Editing a minibinder against a Thermoflavimicrobium DUF2487 protein

The target was a DUF2487 family protein from Thermoflavimicrobium.

Target sequence: MGIMRLMDMNTTEWQQFAPYIDTLCIPISSFSLQEKQLNRLQAQRVEQITKRFEKKLMGRVLLLPPISYVGKDSSVFLSYLNEVMTDLSQLSFHYLILVIDGQYKYIEEVDLTHLSFMDSVVHMVPTIEAELDEAAKEEMIDQEIMKLYNKTLKIWQTNI

Starting binder: QSRRERIARAYRRIFRQGLQFAQELEEEEEEEEEEEEEEIEEELLAAIEELFGRYFPNAPPAVREVLSQSFLGWVIQLLSENQ

Computed backbone of the complex, before any changes:
């Protein structure tokens, strides 16, 4: 299984792999409980993408649990994200990968230039239409995984 | 020098040398096609494992095995896109 996921690693695995994990992946997604209706489809897609992405890069990438915000004040969430990423940038990670539900276009405004990461990827996941058949949906998810994978390989190469 | 910088440099060296080796293998195997793909991956994996042993000499064998397998996939993906 994915041994480089924060919630799934045991202490022995972490001690062995931690010195070699230099890339941090943070999913950013949301859900809604308005009218007690479960609105979580895009959050599930971001989760699926990031888990499969981490599995392809096992050993070098640490996948964090998702950061969610169901409020309506974008400045509050941007401030929170900035504080979280600032604290994480002080750890021993060189690269940051944000995987963001595309409904949060304002998160593209987050300023990463003041952080100490060597490089970063900001990947916006577009909405996948619910009415597509399952094969089409899976193909779109596979495309997003490969885009994210290729962007990550590029930042790992560029700093040679 | 910091451990963080040493790790990043080691990865870059492994990547550069592993990709170069893969490109050299691909050129050699163009003359004999079918069965070579499985043999090429085995040779590339062995070279990658040697690179991890060289640049991460303190990594436990289990760590090197996982990293080498993942890195093999990375190199193969990059070769297919640079064709």
């Amino acid at each position: 299984m994915g041994i480089m996921r924060l919630m799934d690693m045991n202490t022995t695995e972490w001690q062995q792999f931690a010195p070699y994990i230099d890339t941090l992946c943070i999913p950013i997604s949301s859900f809604s409980l308005q009218e007690k209706q479960l609105n979580r489809l895009q959050a599930q897609r971001v989760e699926q993408i990031t888990k499969r992405f981490e599995k392809k890069l096992m050993g070098r990438v640490l996948l964090l649990p998702p950061i969610s915000y169901v409020g309506k004040d974008s400045s509050v969430f941007l401030s929170y994200l900035n504080e979280v990423m600032t604290d994480l940038s002080q750890l021993s990670f060189h690269y940051l990968i944000l995987v963001i539900d595309g409904q949060y276009k304002y998160i593209e405004e987050v300023d990463l230039t003041h952080l100490s990461f060597m490089d970063s990827v900001v990947h916006m996941v577009p909405t996948i239409e619910a009415e597509l058949d399952e094969a089409a949906k899976e193909e779109m998810i596979d495309q997003e995984i490969m885009k994210l994978y290729n962007k990550t390989l590029k930042i790992w190469q560029t700093n040679i | 020098q910091s451990r963080r910088e040493r790790i990043a440099r080691a990865y870059r060296r492994i990547f550069r040398q592993g990709l170069q080796f893969a490109q050299e293998l691909e050129e050699e195997e163009e003359e004999e096609e079918e069965e070579e793909e499985e043999e090429i991956e085995e040779e590339l994996l062995a070279a990658i494992e040697e690179l991890f042993g060289r640049y991460f000499p303190n990594a436990p064998p289990a760590v090197r095995e996982v990293l080498s397998q993942s890195f093999l996939g990375w190199v193969i993906q990059l070769l297919s896109e640079n064709q």

None of these binders was made or assayed, so every structure and outcome is a prediction.

The first variant put aspartate in place of Glu5 and lysine in place of Glu81, and was predicted to be tolerated. Before and after, these binder positions only grazed target His94 and Asn150, respectively, which may explain why even a charge reversal mattered little. The starting sequence remained the working design.

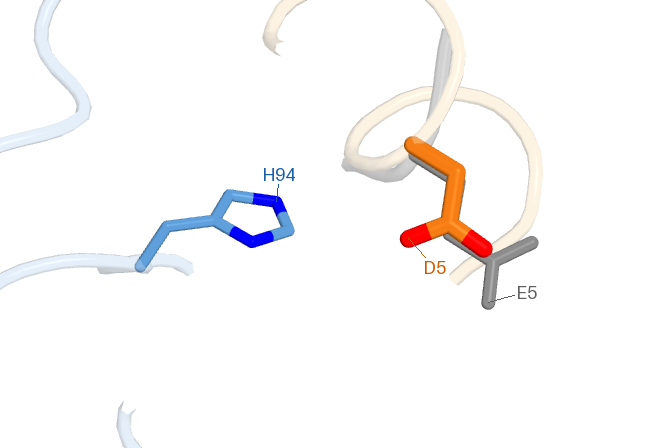
Aspartate (orange) in place of binder Glu5 (gray), with target His94 (blue). Only one of the repeated predictions is pictured each time, with dashes for its possible hydrogen bonds; only those that persist from model to model count as bonds in the text.

Alanine in place of Tyr11, in the binder's first helix, gave a large predicted loss. The tyrosine had hydrogen-bonded to the backbone of target Tyr20 and rested against target Arg60. A methyl group lacks that reach and bonding ability, a likely reason the variant could not be placed reliably on the target.

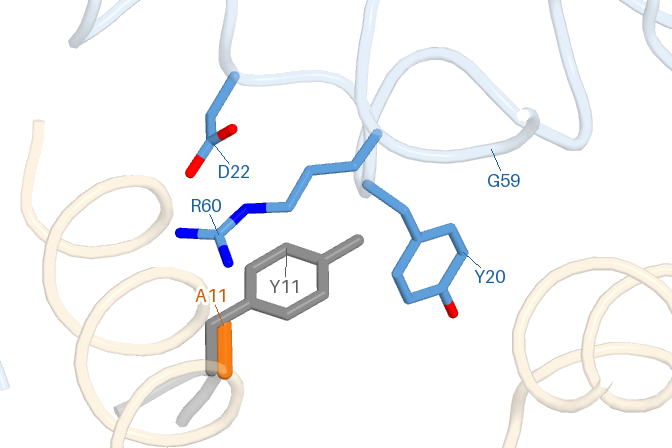
Alanine in place of binder Tyr11, with target Tyr20, Asp22 and Arg60.

Tyrosine in place of Arg3, with arginine in place of Tyr11, was predicted to be severely damaging. No dependable binding arrangement emerged. Binder Arg3 had made no lasting contact, so suspicion fell on position 11, where a positive charge might have repelled target Arg60.

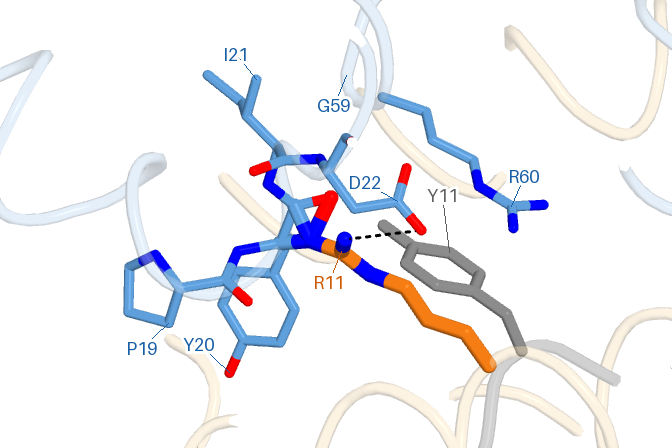
Arginine in place of binder Tyr11, with target Tyr20, Asp22 and Arg60.

Next came tyrosine in place of Phe56 and phenylalanine in place of Val63, a large predicted loss. Binder Phe56, in a loop, had touched target Tyr20, while Val63, in the binder's third helix, had nestled among target Gln16, Phe17 and Tyr20. Larger side chains may have crowded this aromatic patch, but the modelled complex was too uncertain to tell.

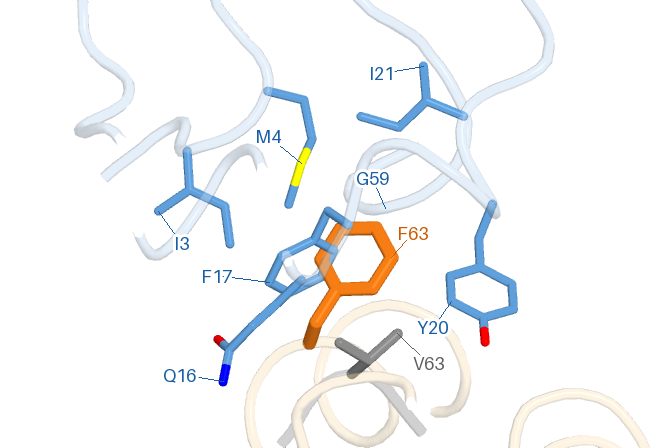
Phenylalanine in place of binder Val63, overlaid on the earlier design's pose, with target Gln16, Phe17 and Tyr20.

Threonine in place of Tyr11 was predicted to be damaging, and left the binder's placement unclear. Threonine retained a hydroxyl, but probably held it too close to the helix to reach the backbone of target Tyr20 as tyrosine had.

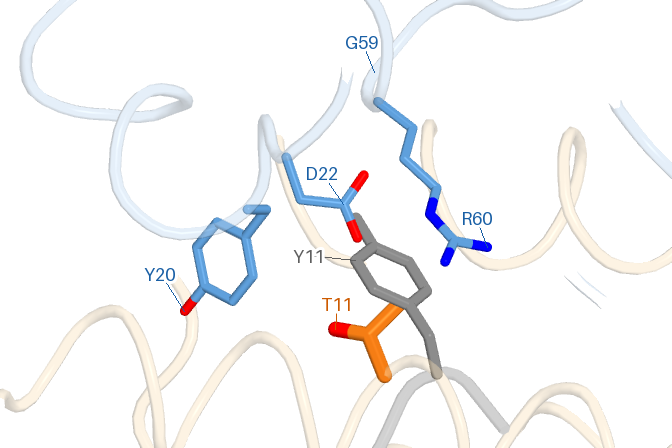
Threonine in place of binder Tyr11, with target Tyr20, Asp22 and Arg60.

Valine in place of Ala62 and threonine in place of Ser70, both in the third helix, brought a predicted gain. Valine leaned against target Phe17, which alanine had only brushed. Threonine preserved serine's contact with target Leu57 and its hydrogen bond to the backbone of target Met58. Nearby, binder Pro60 picked up target Gln16 and binder Leu67 reached target Arg60, although some packing further along the helix disappeared. Better hydrophobic coverage may have helped, but neither edit was tried alone. Both entered the working design.

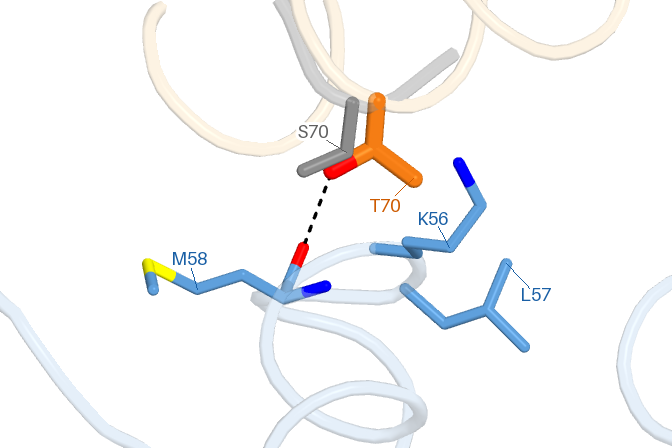
Threonine in place of binder Ser70, with target Lys56, Leu57 and Met58.

Isoleucine in place of Tyr11, paired with glutamate in place of Trp74, produced a large predicted loss. The tyrosine had engaged target Tyr20, Asp22 and Arg60, and the tryptophan, in the third helix, had covered target Leu57, Arg60, Leu153 and Trp156. Either a missing hydrogen bond or a charge beside hydrophobic residues could have been responsible, and there was no trustworthy complex to inspect.

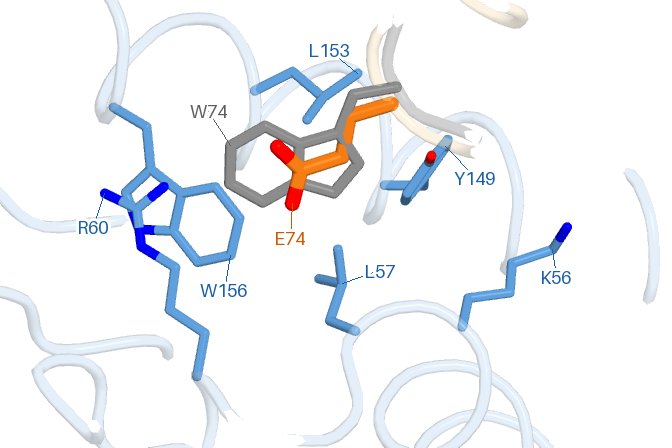
Glutamate in place of binder Trp74, with target Leu57, Arg60, Leu153 and Trp156.

Aspartate in place of Ala59 and asparagine in place of Trp74 were together predicted to be highly damaging. Binder Ala59, in the loop, had lain against target Tyr20 and bonded to it through its own backbone. Both edits brought polar groups to largely nonpolar contacts, perhaps explaining why no convincing fit was found.

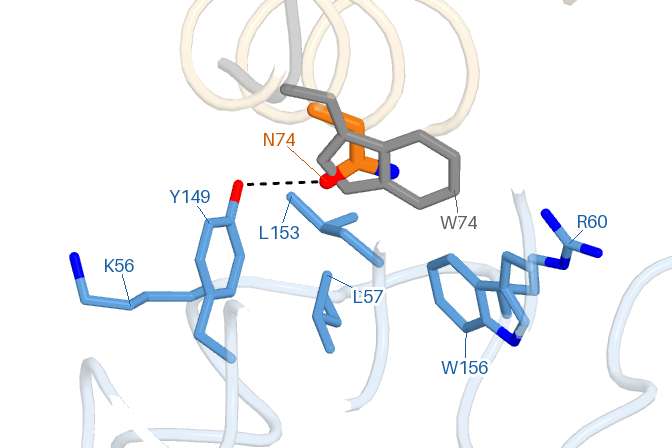
Asparagine in place of binder Trp74, with target Leu57, Leu153 and Trp156.

With tyrosine in place of Ala8 and phenylalanine in place of Tyr11, the predicted loss was again large. Binder Ala8 had only skimmed target His94, and the new contacts could not be read reliably. Phenylalanine lacked the hydroxyl for bonding to the backbone of target Tyr20, a plausible cause, though the accompanying edit prevented a clean test.

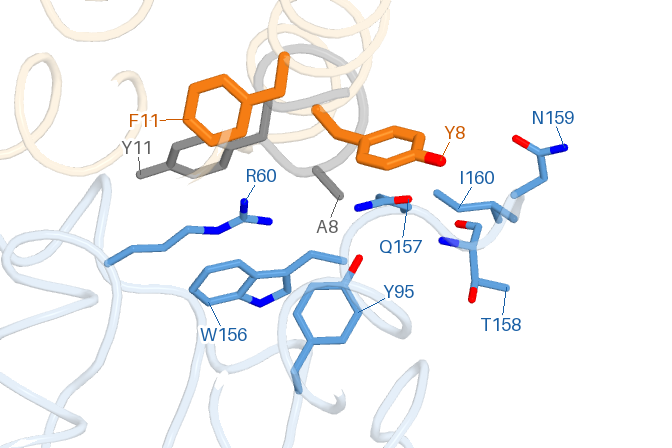
Tyrosine in place of binder Ala8 and phenylalanine in place of Tyr11, overlaid on the earlier design's pose, with target Arg60, Tyr95 and Trp156.

Alanine in place of Trp74 was predicted to be advantageous. Of the tryptophan's contacts with target Leu57, Arg60, Leu153 and Trp156, only that with Leu153 survived. However, the backbones of binder Gly73 and Ala74 now hydrogen-bonded to target Tyr149, while binder Gln77 bonded to target Asn150 and met target Leu153. Removing the bulky ring apparently let the two helices settle together. Loss of that ring alone was therefore unlikely to explain the earlier glutamate and asparagine variants. Ala74 joined the working design.

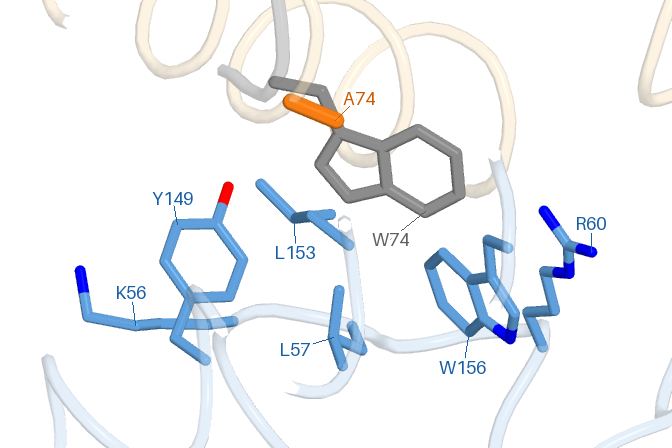
Alanine in place of binder Trp74, with target Tyr149, Leu153 and Trp156.

Leucine in place of Arg4, combined with threonine in place of Tyr11, gave a predicted loss. From the first helix, the arginine had contacted target Ser92 and hydrogen-bonded to target His94 and the Phe93 backbone. Leucine met target Pro19 instead. Threonine still touched target Arg60 but made no bond to target Tyr20. New packing by binder Ile7 and Arg12 seemingly could not make up for the missing polar anchors.

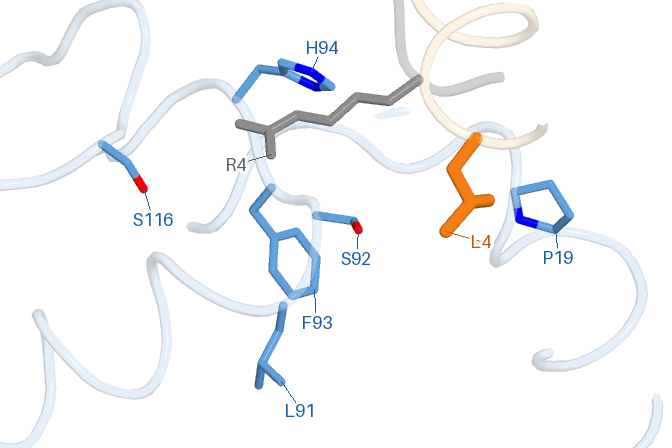
Leucine in place of binder Arg4, with target Pro19, Ser92, Phe93 and His94.

Tryptophan in place of Ile7 and arginine in place of Thr70 were predicted to be strongly damaging. Tryptophan lay against target Pro19 and Tyr20, where isoleucine had scarcely reached the proline. Arginine stayed beside target Leu57 but bonded to the target backbone at Lys55 rather than Met58. Meanwhile, binder Pro60 and Val62 lost contact with target Gln16 and Phe17. The larger residues may have won local contacts by displacing the rest of the binder.

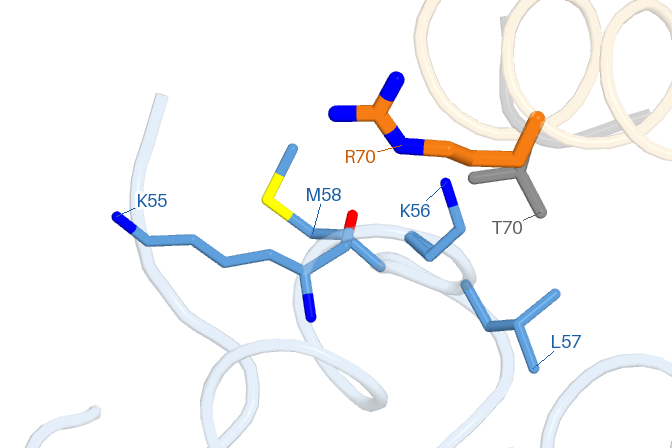
Arginine in place of binder Thr70, with target Lys55, Leu57 and Met58.

Lysine in place of Ala8, with asparagine in place of Tyr11, led to a large predicted loss and no well-defined complex. The alanine had been marginal beside target His94. Asparagine was probably too short to reproduce tyrosine's contacts with target Tyr20, Asp22 and Arg60, though lysine may also have contributed.

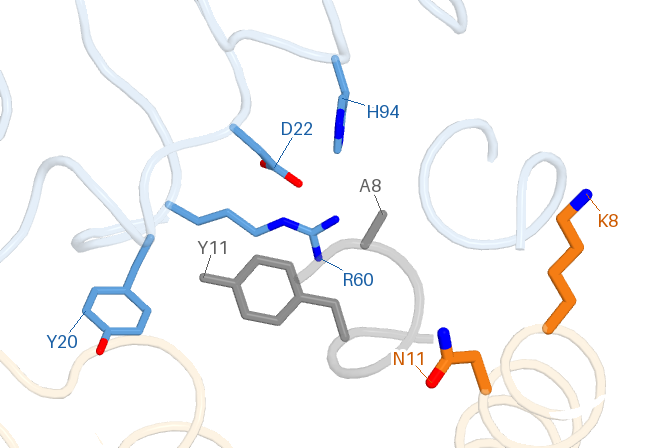
Asparagine in place of binder Tyr11 and lysine in place of Ala8, overlaid on the earlier design's pose, with target Tyr20, Arg60 and His94.

Glutamate in place of Gln17 and isoleucine in place of Leu78 yielded a predicted gain. Binder position 17, in the first helix, had no stable target contact either way. In the third helix, isoleucine kept leucine's contact with target Gln157 but gave up target Leu153. Far away, binder Arg4 switched from side chain to backbone in bonding to target His94 and gained a bond to the backbone of target Ser116, while binder Ile7 reached that same histidine. The local contacts did not explain the gain. Both edits passed into the working design.

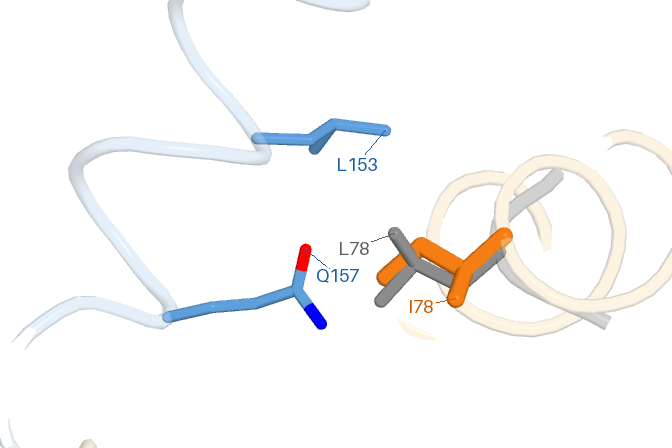
Isoleucine in place of binder Leu78, with target Leu153 and Gln157.

Phenylalanine in place of Ala8 and leucine in place of Glu81 were predicted to be tolerated. The ring kept alanine's contact with target Met118 and added target Asn159, which binder Arg12 lost. Leucine touched target Asn150 as glutamate had. This looked like an even exchange, and the working design stood.

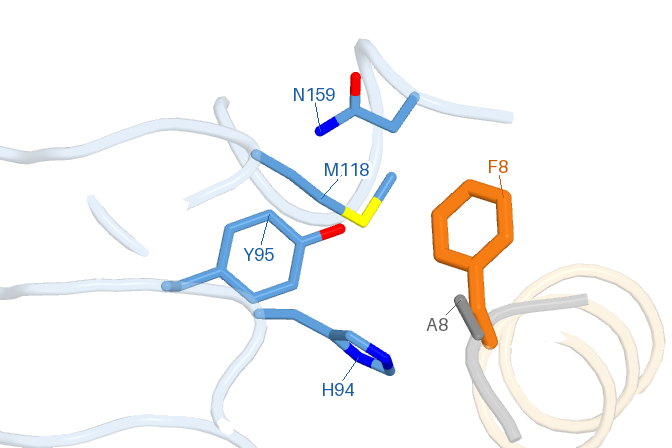
Phenylalanine in place of binder Ala8, with target Met118 and Asn159.

On its own, phenylalanine in place of Ala8 was predicted to be neutral. It retained target Met118 and added target His94, suggesting that this position had room for a ring without needing one. The edit was not kept.

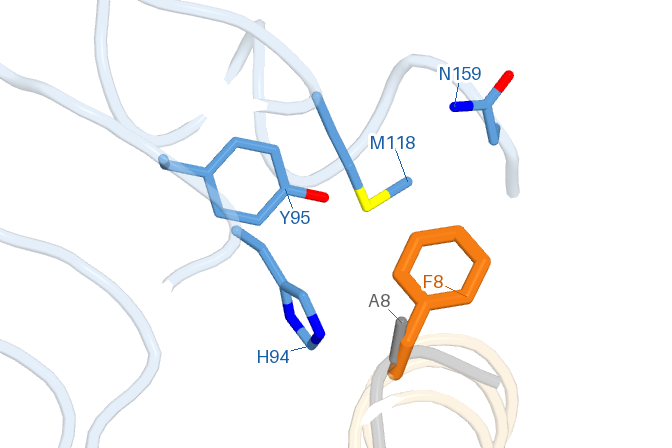
Phenylalanine in place of binder Ala8, with target His94 and Met118.

The best design overall therefore carried Glu17, Val62, Thr70, Ala74 and Ile78, a large predicted gain over the start, with a confidently modelled interface.

Final binder: QSRRERIARAYRRIFREGLQFAQELEEEEEEEEEEEEEEIEEELLAAIEELFGRYFPNAPPVVREVLSQTFLGAVIQILSENQ

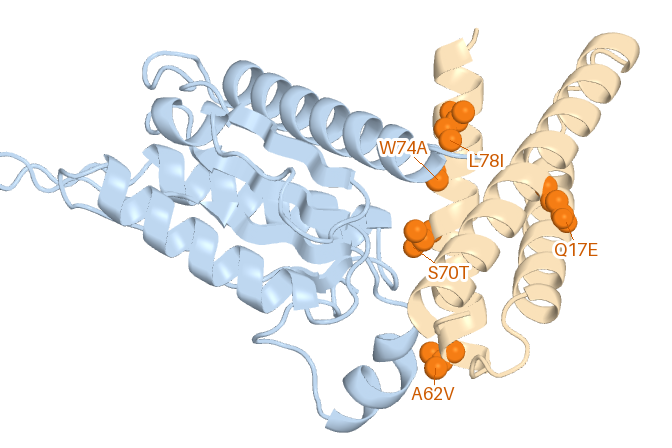
The final complex, with the target pale blue, the binder pale orange and side chains that differ from the start as orange spheres.

So what did this target want? In the binder's first helix, the predictions favored tyrosine at position 11, with its ring against target Arg60 and its hydroxyl reaching the backbone of target Tyr20. Every variant that replaced it fared worse. They also favored keeping binder Arg4 as a polar anchor on the target loop around His94, although that evidence came from a paired edit.

In the binder's loop and third helix, they favored Phe56 and compact nonpolar residues at 59, 62 and 63, joining Val66 and Leu67 around target Phe17 and Tyr20. Binder position 70 suited a small hydroxyl side chain bonding to the backbone of target Met58, and position 74 suited alanine, apparently leaving the binder backbone open to target Tyr149. The combinations to avoid were added bulk at binder 56 and 63 or at 7 and 70, and polar groups at 59 and 74. A side chain that touched more of the target did not necessarily improve predicted binding.